A binder for this site has to deal with acidic side chains, hydrophobic patches and loop backbone, and any polar group it covers needs a partner to replace the water it loses. The target is the PspA-associated protein PspAA from Aciditerrimonas ferrireducens. All structures and binding outcomes here are computed predictions, not measurements.

Target sequence: MIVRILGEGPYEVPDEEDRALGELDGQLEAAIEAGDQTRLDEVLGALLERVRAQGRALPADDLRPSDLVLPHEGSTVAELRALLAEGATPSGLATEP

The starting design, a three-helix minibinder of 89 residues: MRRRRRRARRFDRWFALILRYLQRQYRRLRELKERRPPDYPEQLERMKRIYRALAADLLRRLGRFSRKRQRRVRAVLSRYDELIRELEQ

Predicted starting complex, target first:
Amino acid sequence: MIVRILGEGPYEVPDEEDRALGELDGQLEAAIEAGDQTRLDEVLGALLERVRAQGRALPADDLRPSDLVLPHEGSTVAELRALLAEGATPSGLATEP
Amino acid sequence: MRRRRRRARRFDRWFALILRYLQRQYRRLRELKERRPPDYPEQLERMKRIYRALAADLLRRLGRFSRKRQRRVRAVLSRYDELIRELEQ
């Protein structure tokens, strides 16, 4: 699968990682819902570390479709909440941080 | 759950992240225009290639998002294309 870390680039990760990455992505979503910046930092760090450790770096301009897109370290709860709410809601409800 | 659909939903959930990243990188591209550092041609080519990859991902998924988000994507990409064209002259 292709996992793109913004600011870093795409990785090719073995498909067998899908379950583990899915579980961490779920924990990331839960941390955002809870407004828990510390938990978000921990889970995001674990996600990025696993992708880098289990994946093979690809050229930054690789055009293969991304299966997962992850932020780089330092993303905030407020930013991610705004972005996810916009994606889950009908048009017109997005707010700027 | 189907693995393919779960991957697609995760990408759609993070779609706005690409848009925010491109908006921030637009400012950096304008700074490159202002400064014209010695490695300007190399930096421009790297930024263009990264932009094209991210834009392709956005455009591939565009119809899945709200009309407001579609308009934001199109506006960002249009301004990016205009700036890149300007920098190539």
């Amino acid at each position: 699968m292709i996992v793109r870390i913004l600011g870093e680039g795409p990785y090719e990760v073995p498909d067998e990682e899908d379950r583990a990455l899915g579980e961490l992505d779920g924990q990331l979503e839960a941390a955002i819902e809870a407004g828990d910046q510390t938990r978000l930092d921990e889970v995001l760090g674990a996600l990025l570390e696993r992708v880098r450790a289990q994946g093979r770096a690809l050229p930054a301009d690789d055009l293969r479709p991304s299966d997962l897109v992850l932020p780089h370290e330092g993303s905030t709860v407020a930013e991610l909440r705004a972005l996810l709410a916009e994606g889950a809601t009908p048009s017109g409800l997005a707010t700027e941080p | 759950m189907r693995r393919r659909r779960r991957r697609a939903r995760r990408f759609d959930r993070w779609f706005a992240l690409i848009l925010r990243y491109l908006q921030r990188q637009y400012r950096r591209l304008r700074e490159l225009k202002e400064r014209r550092p010695p490695d300007y041609p190399e930096q421009l080519e790297r930024m263009k290639r990264i932009y094209r990859a991210l834009a392709a991902d956005l455009l591939r998924r565009l119809g899945r998002f709200s009309r407001k988000r579609q308009r934001r994507v199109r506006a960002v990409l249009s301004r990016y294309d205009e700036l890149i064209r300007e920098l190539e002259q």

The first mutant changes R to H at position 13 and W to Y at position 14, in helix 1. R13 forms a salt bridge with target D25, while W14 hydrogen-bonds to D25 and rests against target L28 and V69. The pair is predicted to impair binding severely, so the start remains the running best. The model cannot place this mutant reliably. Disrupting both contacts with D25 may be the cause, but the changes cannot be judged separately.

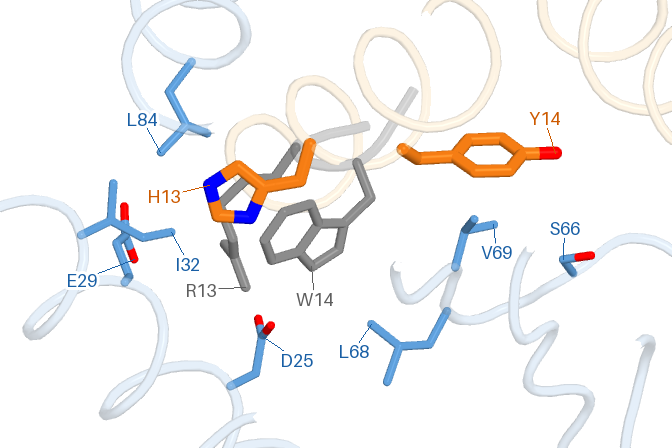
W to Y at 14 and R to H at 13, with old side chains gray, new ones orange, and target residues including D25, E29 and V69 blue. Each close-up shows one of several predicted models, with close polar atoms joined by dashes; the description keeps to bonds found in a majority of the models.

The next mutant changes only W to N at position 14, replacing the same ring beside target D25, L28 and V69. It is predicted to bind more tightly and becomes the running best. N14 hydrogen-bonds to the backbone of target D67 and V69 and lies against L68 and V69. The binder shifts, and its L17 loses contact with target L6 and L70. A compact amide that satisfies backbone groups seems to be worth more than the lost packing.

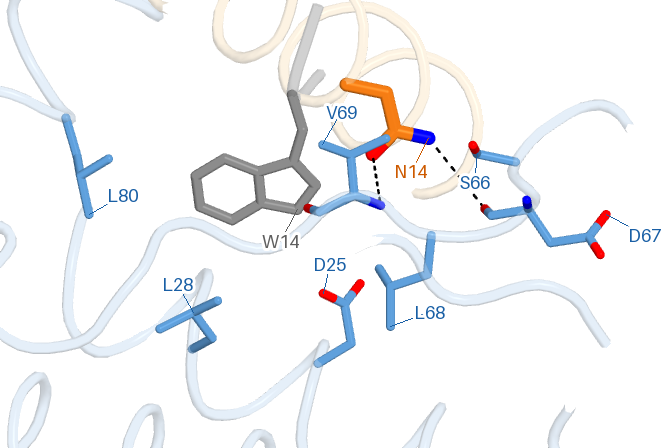
W to N at 14, with target D25, L28, D67, L68 and V69.

Four changes come together: N to A at position 14, A to M at 16, R to A at 61 and R to Q at 69. N14 makes the bonds just described, A16 touches target L83, and R61 and R69 hydrogen-bond to the target backbone at S66 and G87, respectively. This mutant is expected to be a much weaker binder. In a shifted pose, M16 reaches target L83, E86 and G87, but A14 only touches V69, and binder positions 61 and 69 disengage. The lost backbone hydrogen bonds are a plausible shared cause.

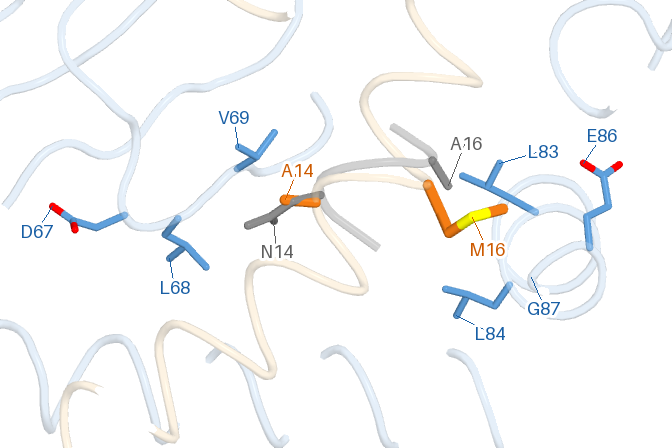
A to M at 16 and N to A at 14, with target D67, V69, L83 and G87.

Further along helix 1, a mutant changes R to L at position 20 and R to E at position 24. R20 lies against target L83, and R24 grazes target E79. The predicted effect is negative. L20 still meets L83 and binder R9 picks up target E29, but E24 has no lasting partner. A carboxylate near E79 may be repelled, though that change is not tested alone.

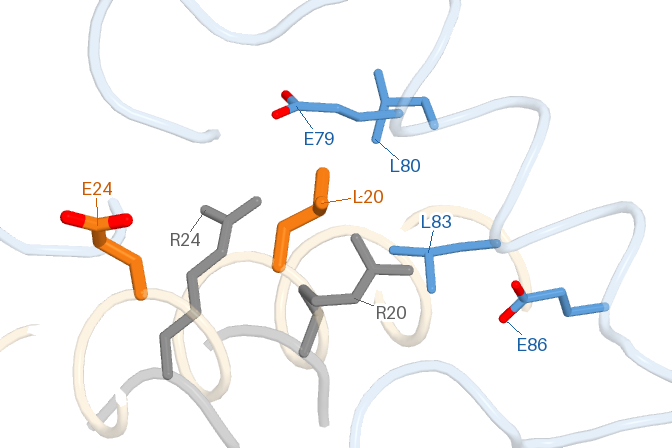
R to L at 20 and R to E at 24, with target E79 and L83.

The next mutant changes I to T at position 50, R to K at 52, R to W at 60 and K to R at 68. In helix 2, I50 and R52 brush target A60 and L63, while R60 bonds to the L63 backbone and touches target P65. K68, in helix 3, has no stable contact. The set is predicted to improve binding, and all four changes are kept. W60 sits against P65, K52 settles onto L63, and the other two positions engage no more than before. Aromatic rings pack well on proline, which suggests a reason without isolating one.

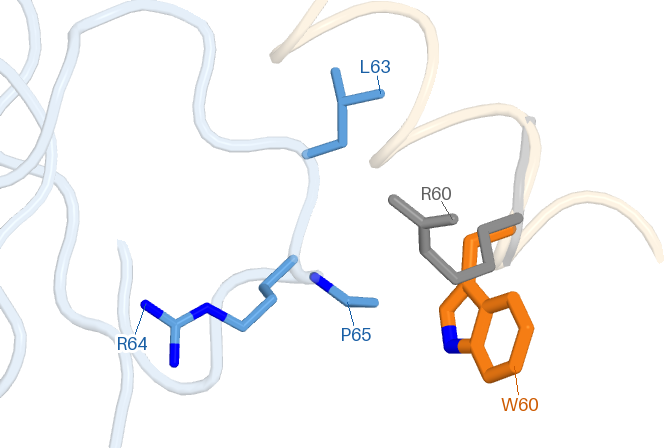
R to W at 60, with target L63, R64 and P65.

Then comes A to G at position 53, removing a helix 2 methyl group that touches target D61. The mutant is more likely to bind, by the model, and becomes the running best. G53 only skims target R4, A60, D61 and D62, while binder A56 gains contact with target L63. Glycine usually costs helix stability, but here it may let the helix fit closer to the target loop.

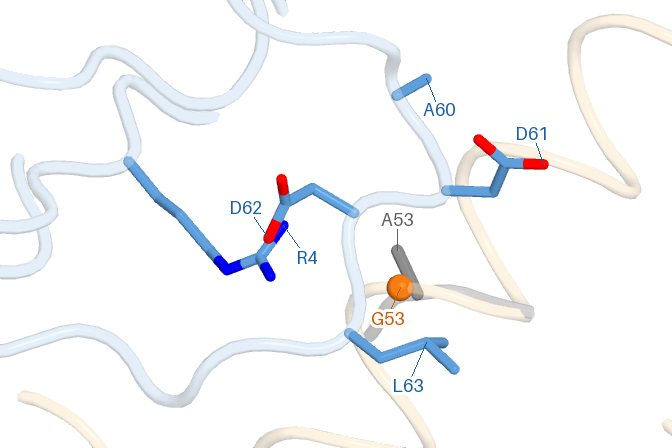
A to G at 53, with target R4 and the loop from A60 to L63.

Changing R to K at position 35 alters a helix 1 residue with no stable target contact. Predicted binding is about the same, and the change is not kept. K35 likewise stays out of the interface.

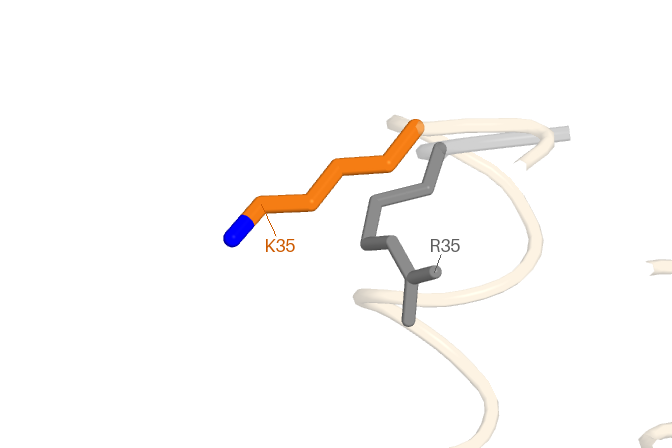
R to K at 35, with no target residue near enough to draw.

Changing R to K at position 68 restores the original lysine where the arginine now grazes target P90. The predicted effect is neutral, so R68 stays. K68 makes no lasting contact, suggesting that this position added little to the earlier group of four.

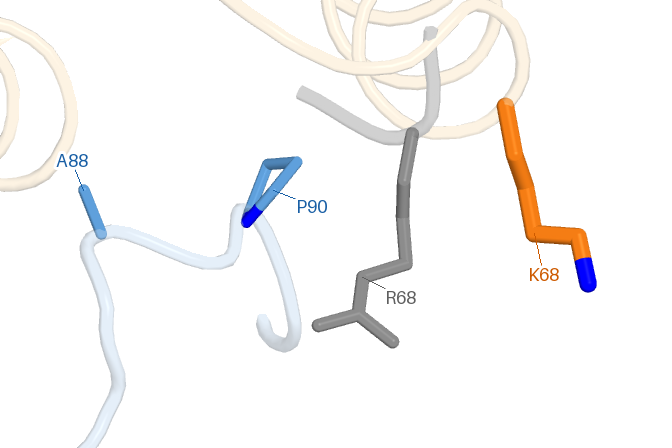
R to K at 68, with target A88 and P90.

Another mutant changes A to E at position 8 and D to F at position 12, two helix 1 sites without stable target partners. It is expected to be a stronger binder, and both changes carry forward. F12 rests on target P90, the pose shifts, and binder Y21 gains a hydrogen bond to the backbone of target G7. E8 finds no partner. Another ring against proline is an appealing explanation, although E8 could help by pairing with the binder's own arginines.

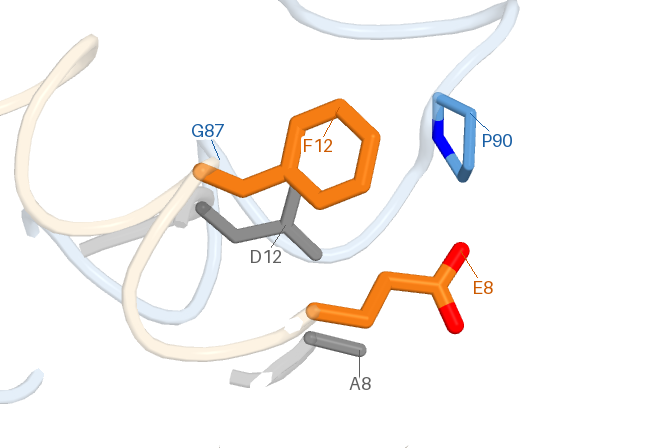
D to F at 12 and A to E at 8, with target G87 and P90.

Next are W to R at position 60 and F to Y at position 65. W60 covers target P65, and F65, in a binder loop, lightly touches target P90. The mutant is predicted to bind far more weakly. There is no reliable pose from which to read contacts. Losing the ring on P65 may matter, although earlier designs dock with R60, so any need for tryptophan would depend on the surrounding sequence.

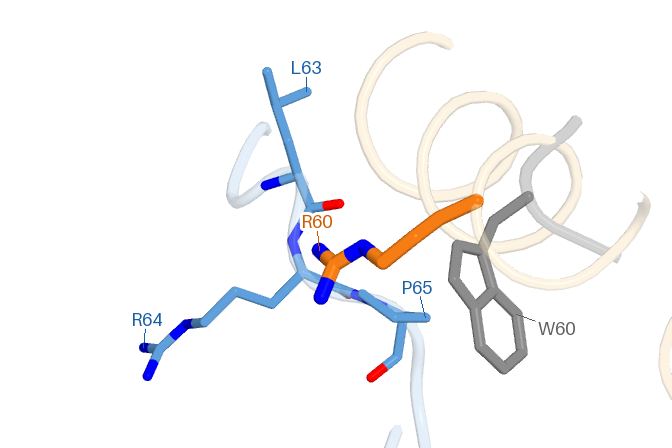
W to R at 60, overlaid on the earlier design's pose, with target L63, R64 and P65.

Changing R to K at position 9 replaces a helix 1 salt-bridge partner of target E29. Predicted binding is essentially unchanged, and R9 stays. K9 touches E29 and pairs with target E33, while binder Y21 loses its bond to target G7. One acidic partner apparently serves about as well as the other.

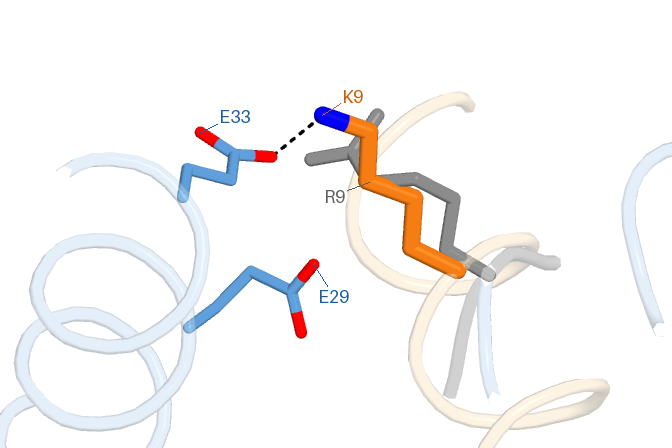
R to K at 9, with target E29 and E33.

In helix 2, P to A at position 41 replaces a residue with no regular target contact. The mutant is about as likely to bind, by the model, and is not adopted. A41 also stays clear of the target, which probably explains the result.

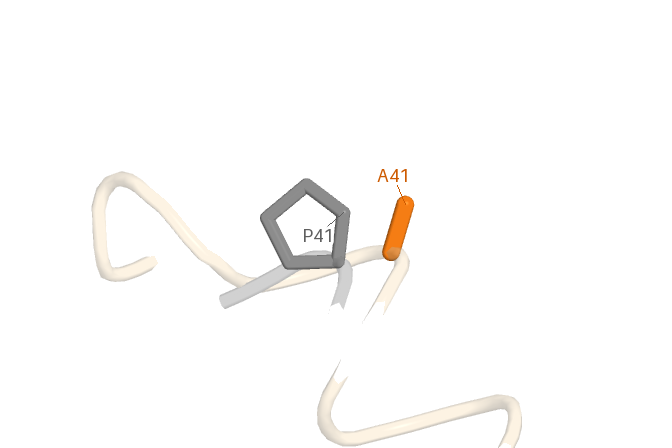
P to A at 41, with no target residue within drawing range.

The following mutant changes L to P at position 19 and D to E at position 57. L19 has no stable target contact, whereas D57 pairs with target R4, touches P65 and hydrogen-bonds to the backbone and side chain of target S66. The predicted effect is strongly negative. E57 keeps those contacts and binder L54 gains target R4, but the pose shifts and helix 1 suffers: R10, F12 and N14 lose their links to target D25, P90 and D67, respectively. Proline probably distorts that helix, though the longer glutamate could also displace the binder.

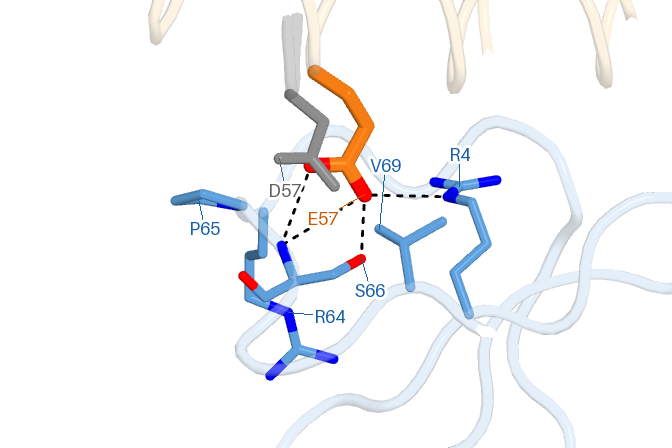
D to E at 57, with target R4, P65 and S66.

In helix 3, R to S at position 69 shortens a side chain that now only brushes target P90. Predicted binding holds level, and the running best is unchanged. S69 has no lasting contact, so that light touch appears dispensable.

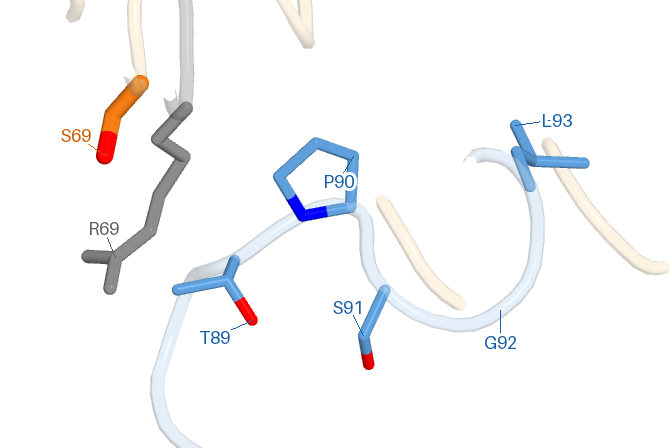
R to S at 69, with the target stretch from T89 to L93.

A further mutant combines A to K at position 55 with F to Y at position 65. A55, in helix 2, has no target partner, and F65 skims target P90. The predicted effect is neutral, and neither change is kept. Neither new residue holds a contact, and binder F12 leaves P90 as the pose shifts, so that packing may not be essential. Tolerance of Y65 also points to position 60 as the likelier cause of the earlier large drop.

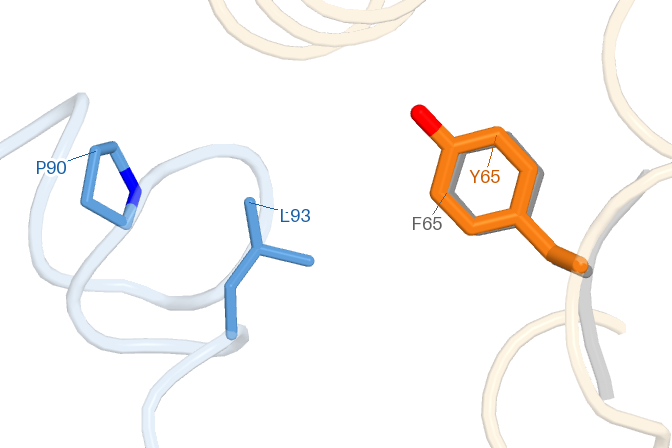
F to Y at 65, with target P90 and L93.

F to Y at position 65 is also paired with R to A at position 49. F65 grazes target P90, and R49, in helix 2, lies against target D61. This mutant is expected to bind about equally well and is not adopted. A49 still touches D61, Y65 brushes target S91 and G92, and binder K52 loses target L63. The charge at position 49 seems unnecessary.

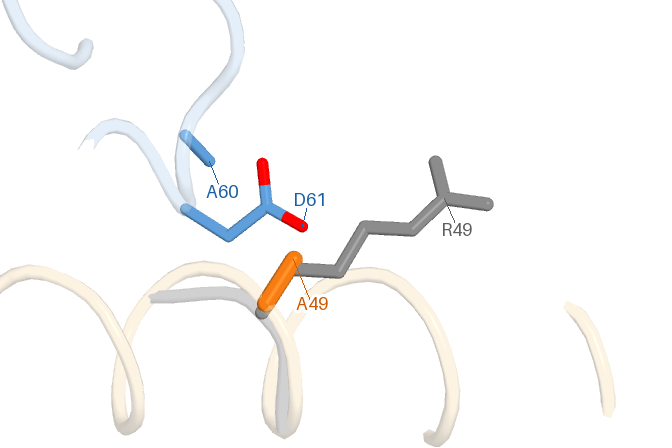
R to A at 49, with target A60 and D61.

The best design overall carries E8, F12, N14, T50, K52, G53, W60 and R68. It has a confidently modelled interface and is predicted to bind far more tightly than the start.

Its sequence: MRRRRRRERRFFRNFALILRYLQRQYRRLRELKERRPPDYPEQLERMKRTYKGLAADLLWRLGRFSRRRQRRVRAVLSRYDELIRELEQ

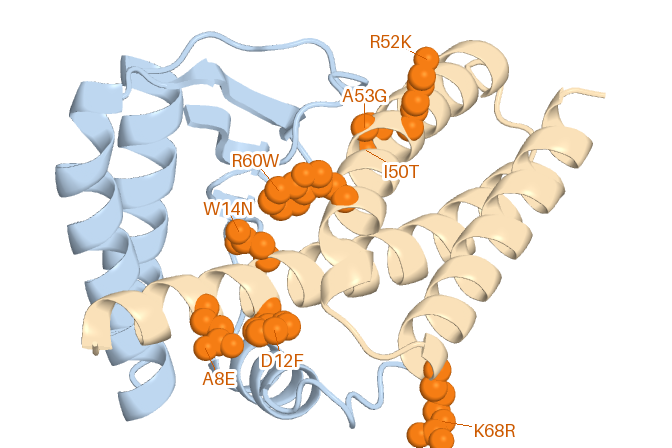
The final complex, with the target pale blue, the binder pale orange and side chains that differ from the start as orange spheres.

The predictions favor a binder that grips this target with two helices. On helix 1, that means a small amide at 14 for the backbone of target D67 and V69, and basic residues at 9, 10, 13 and 24 facing target D25, E29 and E79. Binder A16, L17, I18 and Y21 cover the hydrophobic surface formed by target L6, V69 and L83. On helix 2, the predictions favor glycine at 53, with D57 pairing with target R4 and joining R61 in bonding to target S66. Aromatic rings at 60 and, less certainly, 12 suit target P65 and P90, though only the gains at 14 and 53 come from single changes.

The changes to avoid, each inferred from a combined mutant, are stripping the backbone-binding side chains at 14 and 61, disturbing the partners of target D25, placing an acid near target E79, putting proline within helix 1, and removing W60 once it is in place.